User: The target is a phage protein.

Target sequence: MDNAKKWAEENLEAFKQRMRISTTDSNELANLTKMLVASYTSILRLVGVSDASDPEVEELIYERSRYVYNDALDEFRENYAQNIRDVFLVHHSEESEESDDKITESGLMSNN

Starting minibinder sequence: SKALERKRKRKLRRHIRNLQALYDEFLKVKDDEEAREVYLEMMEALVKEIIEARGEVEEPTAAEEAGVASAKKKLEEVKAIVAQ

The two are predicted to dock like this:
Amino acid sequence: MDNAKKWAEENLEAFKQRMRISTTDSNELANLTKMLVASYTSILRLVGVSDASDPEVEELIYERSRYVYNDALDEFRENYAQNIRDVFLVHHSEESEESDDKITESGLMSNN
Amino acid sequence: SKALERKRKRKLRRHIRNLQALYDEFLKVKDDEEAREVYLEMMEALVKEIIEARGEVEEPTAAEEAGVASAKKKLEEVKAIVAQ
């Protein structure tokens, strides 16, 4: 199942509201949906998650789509580099003392 | 003091684990030109932090030393892949 398309369809109206877009033209709606699909896929890859349930991930998807809509995608990476890194680390960092104290030679050298 | 040294070692180990997570996620997206460049930038920044954190640790374990070396090696591997 294409989760990106499902997410985009469920969130198209919210995106239109953010962009102050009121169109009902099917070609324009399809283009907006394609922007959301592309952004969903790109952001999930950049922050290393499997879905957009975290509001911070969702916000990045909307913001990337806004840059695409305004023909400014080449500026998105620079403007959001720190936010992307922060979101990645939130999803991939362990904060427990036990996890830190259990680092062994194997854990330091291997995929966790 | 011992408490400060333990804090420095925890920071070093956390950065090494985070580098491993970045590397693992990079491997999933290495064919995506945009994504691979972003991951390389994140890994470059984190390896710099690893080197700095290692410099603050007075008595590193062999595992910690190996982790630093492994992180540097992973960064060089990613650089080579992105350069292709």
């Amino acid at each position: 199942m294409d989760n990106a398309k499902k997410w985009a369809e469920e969130n198209l109206e919210a995106f239109k509201q953010r962009m102050r877009i009121s169109t009902t033209d099917s070609n324009e709606l399809a283009n907006l949906t394609k922007m959301l699909v592309a952004s969903y896929t790109s952001i999930l890859r950049l922050v290393g998650v499997s879905d957009a349930s975290d509001p911070e991930v969702e916000e990045l998807i909307y913001e990337r789509s806004r840059y695409v809509y305004n023909d400014a995608l080449d500026e998105f990476r620079e403007n959001y580099a720190q936010n992307i890194r922060d979101v990645f680390l939130v999803h991939h960092s362990e904060e427990s003392e036990e996890s830190d104290d259990k680092i062994t030679e194997s854990g330091l050298m291997s995929n966790n | 003091s011992k408490a400060l040294e333990r804090k420095r070692k925890r920071k070093l180990r956390r950065h090494i684990r985070n580098l491993q997570a970045l590397y693992d996620e990079f491997l999933k997206v290495k064919d995506d030109e945009e994504a691979r460049e972003v991951y390389l930038e994140m890994m470059e920044a984190l390896v710099k932090e690893i080197i700095e954190a290692r410099g603050e640790v007075e008595e590193p374990t062999a595992a910690e030393e190996a982790g630093v070396a492994s992180a540097k090696k992973k960064l060089e591997e990613v650089k080579a892949i992105v350069a292709q």

Advisor: All the structures and outcomes that follow are model predictions, untested by experiment.

User: What does M42A do in the first round?

Advisor: It is predicted to weaken binding greatly. Met42, on the binder's second helix, rests against target Arg85, and with alanine there the binder has no reliable modelled placement. The long side chain probably supplies packing that a methyl group cannot. The starting design remains the parent, the best design so far.

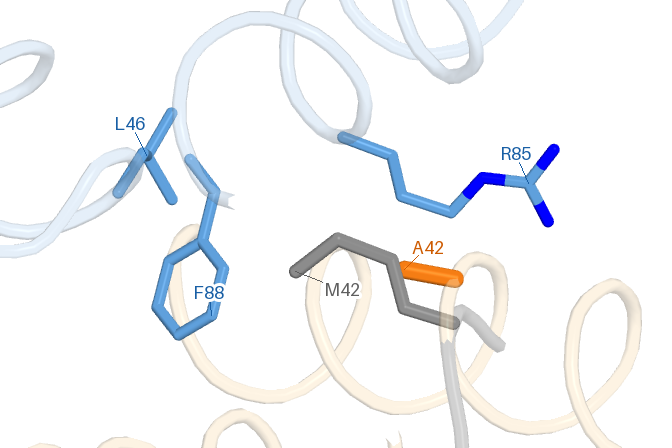
M42A beside target Leu46, Arg85 and Phe88, with the old side chain gray, the new one orange and target residues blue. In every panel, a dashed line is a polar contact in that particular model; only those that persist from model to model count as bonds in the text.

User: What about R17S with D24F?

Advisor: Predicted binding is essentially unchanged. On the binder's first helix, Arg17 forms a salt bridge with target Asp100, whereas serine only grazes target Glu94. Binder position 24 makes no lasting contact as either residue. The binder shifts, and the bridge appears dispensable. Neither replacement is kept.

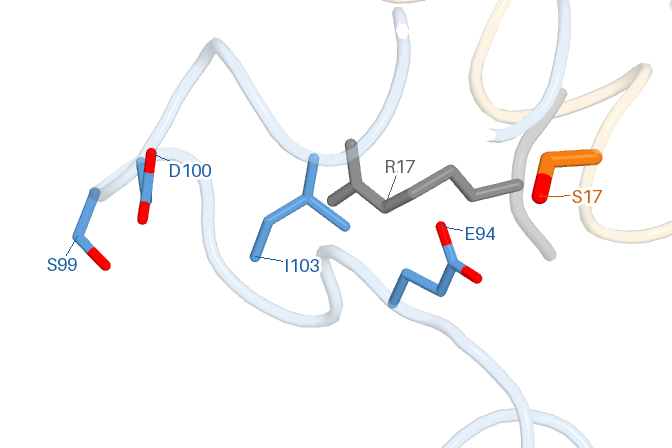
R17S with target Glu94, Ser99, Asp100 and Ile103.

User: And R17T with L22W?

Advisor: This pair is predicted to be very harmful and is dropped. Binder Thr17 loses the bridge to target Asp100. On the same helix, Leu22 lies against target Phe88; tryptophan touches both that ring and target Arg85, and the binder moves. Since losing the bridge is tolerated in the previous round, tryptophan's bulk is the likelier cause, though it is not tried alone.

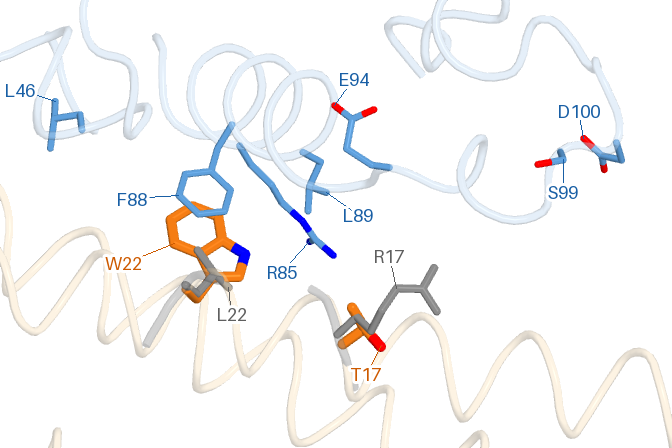
L22W and R17T with target Leu46, Arg85, Phe88, Leu89, Glu94, Ser99 and Asp100.

User: How do R13L and E25D fare?

Advisor: Predicted binding is sharply reduced, so the parent stays. On the binder's first helix, Arg13 only brushes target Ile103, while Glu25 lies against target Gly48, Phe88 and His92. The variant cannot be placed with confidence. Aspartate, one carbon shorter, may put its charge where the patch needs packing, but R13L could also contribute.

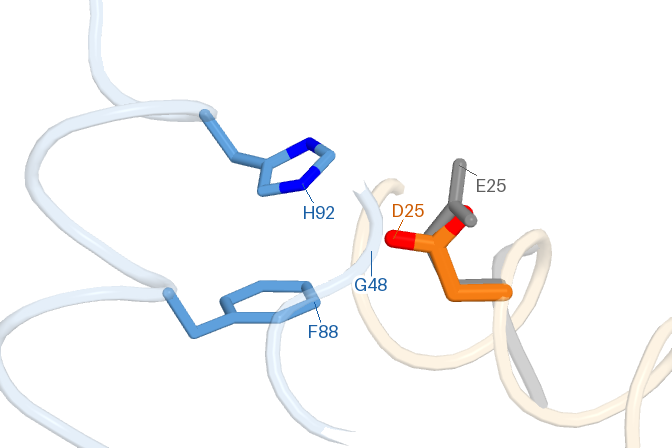
E25D, laid onto the parent's pose, with target Gly48, Phe88 and His92.

User: What happens with V29E and D32Q?

Advisor: They are predicted to weaken binding severely and are discarded. Both binder positions meet target Arg45: Val29 packs against it from the first helix, and Asp32 forms a salt bridge from the following loop. No dependable arrangement emerges for the variant. Disturbing both partners of that arginine may be too much, though the two effects cannot be separated.

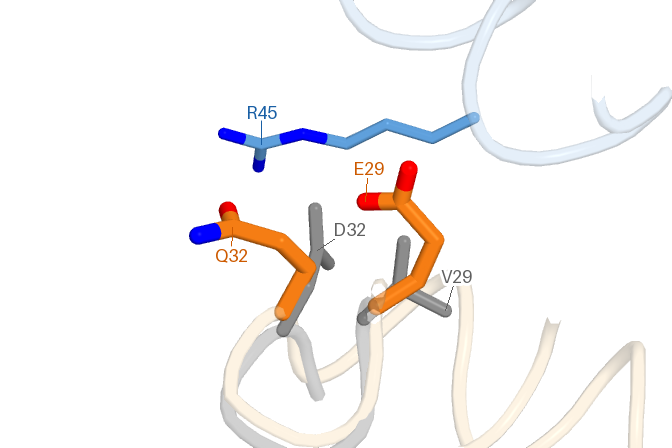
V29E and D32Q, laid onto the parent's pose, with target Arg45.

User: What does E41L do?

Advisor: It is predicted to be harmless, with no clear gain, and is not kept. On the binder's second helix, Glu41 gives up a salt bridge with target Arg77 for leucine's contact with target Ala81. Binder Met42 also reaches target Ile84, and binder Arg10 pairs with target Asp100. The gains seem to roughly balance the loss.

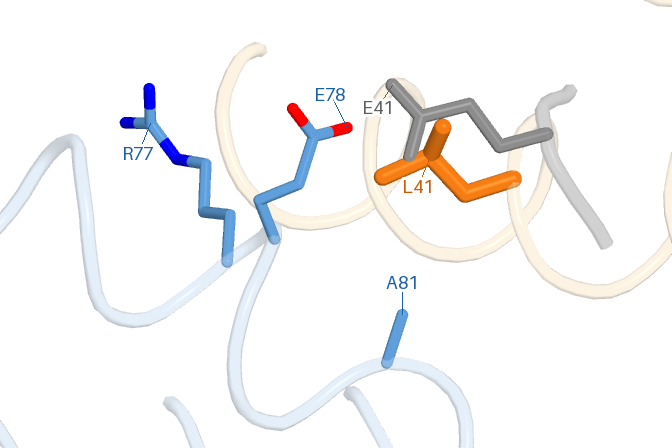
E41L with target Arg77, Glu78 and Ala81.

User: How about D32N with L46T?

Advisor: Predicted binding is greatly improved, and this becomes the parent. In the binder's loop, Asn32 packs against target Arg45 in place of the salt bridge. On its second helix, Leu46 has no stable contact, whereas threonine hydrogen-bonds to target Arg85. Binder Ala35, Met42 and Ala45 gain contacts with target Arg45, Ile84 and Arg85, respectively. A small polar side chain plausibly suits the arginine's charged end better than leucine, but neither replacement can be credited alone.

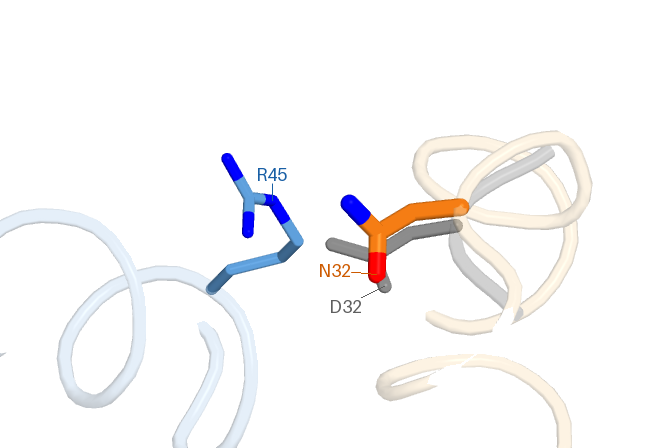
D32N with target Arg45.

User: What does E41L do on this parent?

Advisor: Here it is predicted to be helpful, and it is carried forward. The bridge to target Arg77 goes again, but binder Leu41 now lies against target Glu78 as well as Ala81, and binder Val38 reaches target Ile84. The previous pair may seat the helix so that leucine fits better, which suggests that a replacement's value depends on its surroundings.

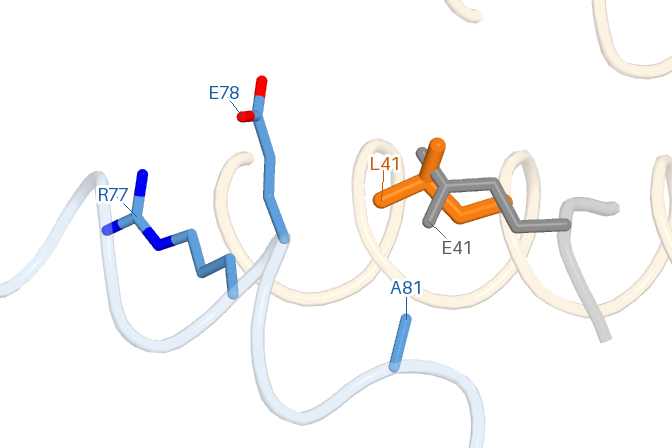
E41L with target Arg77, Glu78 and Ala81.

User: And R17K?

Advisor: Predicted binding stays about level, and the parent is retained. In this background, neither arginine nor lysine at binder position 17 holds a target contact, consistent with a minor role. Binder Leu41 picks up target Arg77 without evident benefit.

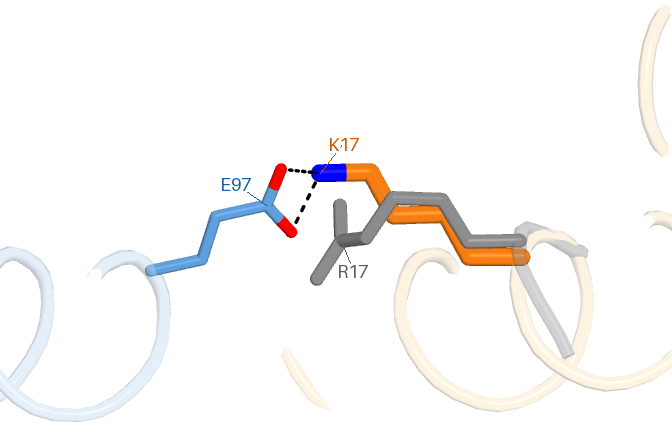
R17K with target Glu97.

User: What comes of E34D with L41V?

Advisor: The pair is predicted to weaken binding and is left behind. Glu34, on the binder's second helix, hydrogen-bonds to target Ser42, bridges to target Arg64 and leans on target Arg77. Aspartate engages only that last residue, through packing and a salt bridge. Binder Val41 loses target Glu78 and scarcely reaches Ala81. The binder shifts, its Asn18 losing a hydrogen bond to target Ser93 and its Val38 losing target Ile84. Both new side chains are shorter, so lost reach at either position is a plausible cause.

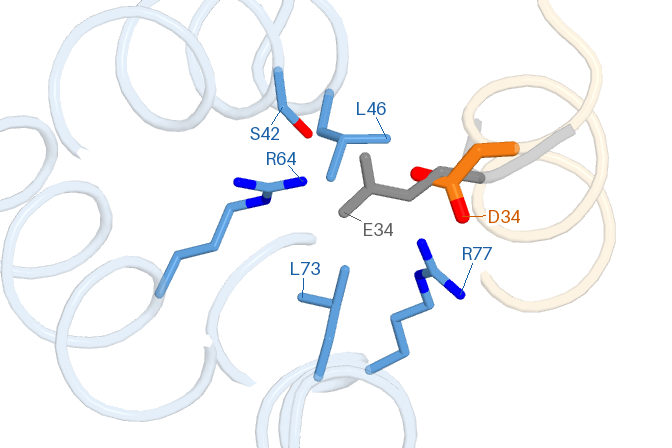
E34D with target Ser42, Leu46, Arg64, Leu73 and Arg77.

User: What about R6S and A45E?

Advisor: Together they are predicted to be neutral, and neither is adopted. Position 6, on the binder's first helix, has no lasting contact either way. On its second helix, Ala45 skims target Gln82 and Arg85, and glutamate packs more fully against both as the binder moves. The contacts do not explain why this brings no gain.

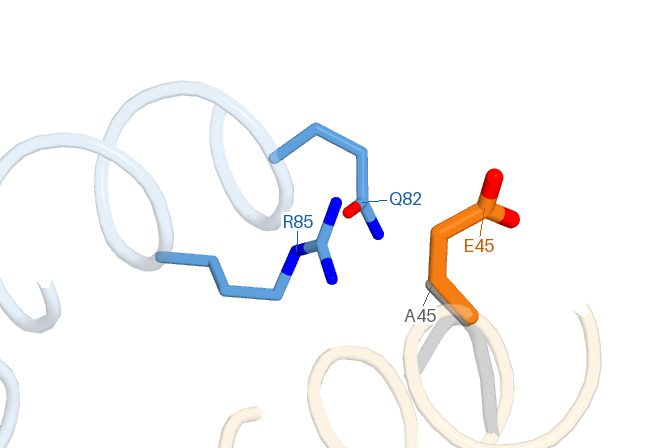
A45E with target Gln82 and Arg85.

User: How does the round with E25L and E37R go?

Advisor: Predicted binding is little changed, so the parent stands. Binder Leu25 keeps target Phe88 but loses His92. Glu37, on the binder's second helix, packs and pairs with target Arg77, while arginine makes no steady contact, perhaps through charge repulsion. Target Arg45 also loses its contact with binder Ala35 and its backbone hydrogen bond with binder Tyr39. These contacts may be dispensable, or one replacement may offset the other.

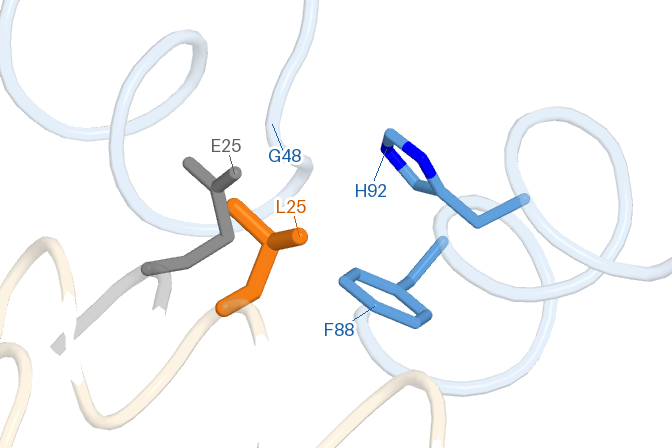
E25L with target Gly48, Phe88 and His92.

User: And E25H with K74N?

Advisor: This pair is predicted to strengthen binding, and both join the parent. Binder His25 keeps target Phe88, gives up target His92 and hydrogen-bonds to the backbone of target Arg45. As the binder shifts, its Met42 gains target Ala81, its Ala35 leaves target Arg45, and its Tyr39 loses target Phe88 and the Arg45 backbone bond. Position 74, on the binder's third helix, has no stable contact before or after. Histidine, able both to pack and to hydrogen-bond, is therefore the likelier contributor, although it is not isolated.

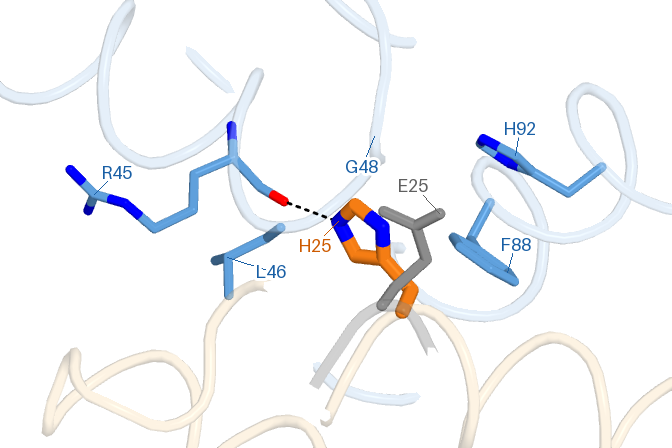
E25H with target Arg45, Leu46, Gly48, Phe88 and His92.

User: What do H25W and L41K do?

Advisor: They are predicted to be harmless but no better, and are not kept. Binder Trp25 trades the backbone bond for packing across target Gly48, Phe88 and His92. Binder Lys41 preserves leucine's contacts, probably through its hydrocarbon stem, and adds a salt bridge with target Glu78. Binder Tyr39 regains target Phe88, while binder Met42 loses target Ala81. The exchanges seem to even out.

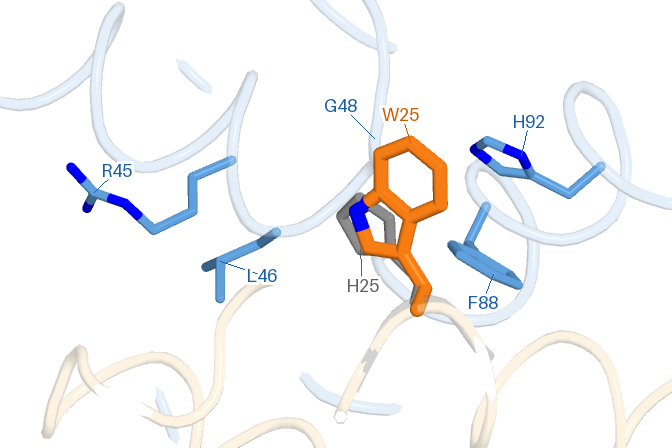
H25W with target Arg45, Leu46, Gly48, Phe88 and His92.

User: What about A80E?

Advisor: Predicted binding is effectively unchanged, and the parent stays. Position 80 is on the binder's third helix, where neither side chain holds a contact with the target.

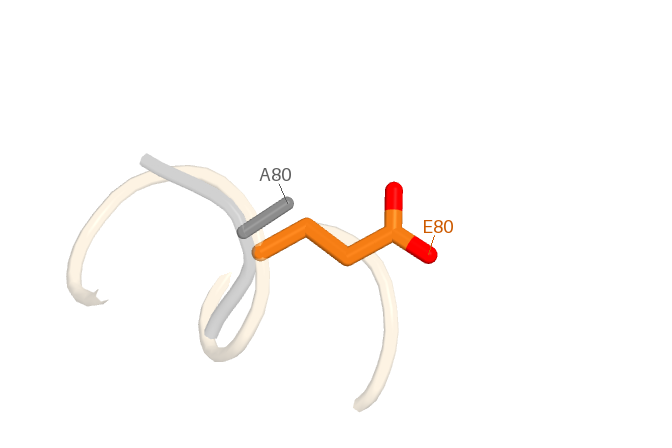
A80E, with no target residue near enough to be drawn.

User: How do R6K and R10H fare?

Advisor: They are predicted to make little difference and are not carried forward. Neither arginine, both on the binder's first helix, steadily engages the target in this parent. Nor does binder Lys6, and binder His10 merely brushes target Glu97.

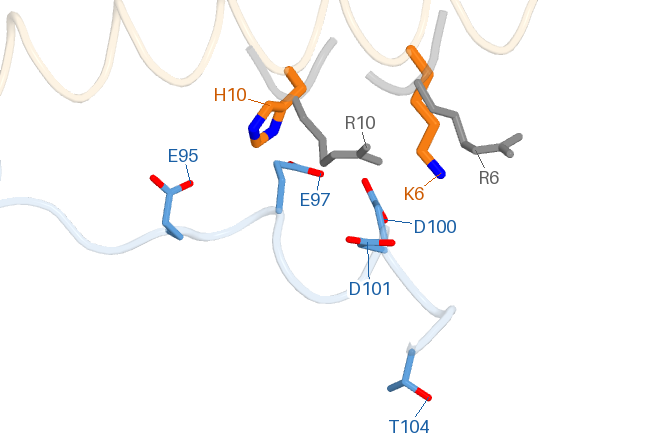
R10H and R6K with target Glu95, Glu97, Asp100, Asp101 and Thr104.

User: And N18S?

Advisor: It is predicted to be harmless, without displacing the parent. On the binder's first helix, asparagine and serine both rest against target Leu89, so the smaller side chain appears sufficient.

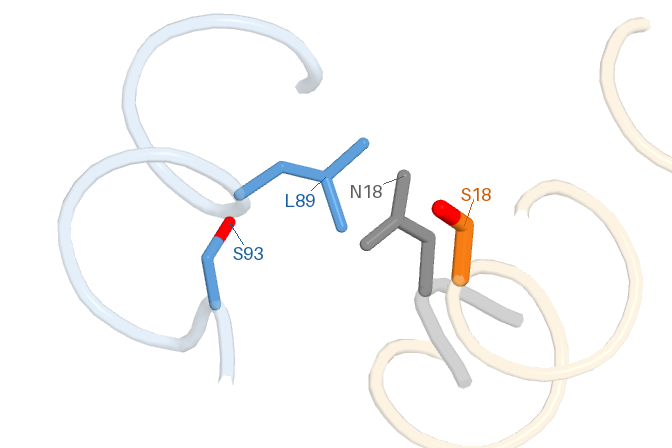
N18S with target Leu89 and Ser93.

User: Which design ranks best overall?

Advisor: The one carrying E25H, D32N, E41L, L46T and K74N. Its predicted binding is much improved over the start, and its interface is modelled with confidence.

Its sequence is: SKALERKRKRKLRRHIRNLQALYDHFLKVKDNEEAREVYLLMMEATVKEIIEARGEVEEPTAAEEAGVASAKKNLEEVKAIVAQ

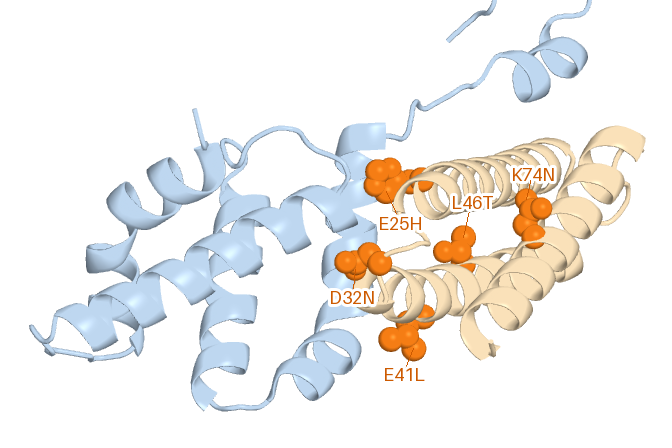
The whole final complex, with the target pale blue, the binder pale orange and side chains that differ from the start as orange spheres.

User: What does this target want from a binder?

Advisor: The predictions favor an interface carried by the binder's first two helices and the loop between them. Binder Ala21, Leu22 and His25 gather around target Phe88. At position 25, histidine offers both packing and a backbone hydrogen bond, though leucine and tryptophan are tolerated in the pairs tried. Binder Val29 and a neutral Asn32 cover target Arg45.

On the second helix, the predictions favor Glu34 reaching target Ser42, Arg64 and Arg77, with binder Val38 and Tyr39 against target Leu46. Binder position 41 suits leucine, or perhaps lysine, long enough to lie along target Glu78 and Ala81. Binder Met42 supplies nonpolar packing against target Ala81, Ile84 and Arg85, while binder Thr46 and Glu49 give that arginine polar partners.

The predictions argue most directly against cutting binder Met42 down to alanine. From paired replacements only, they also disfavor tryptophan at 22, aspartate at 25, Glu29 with Gln32, and shortening 34 and 41 together. Binder positions 6, 10, 17 and 80 appear to offer little to gain.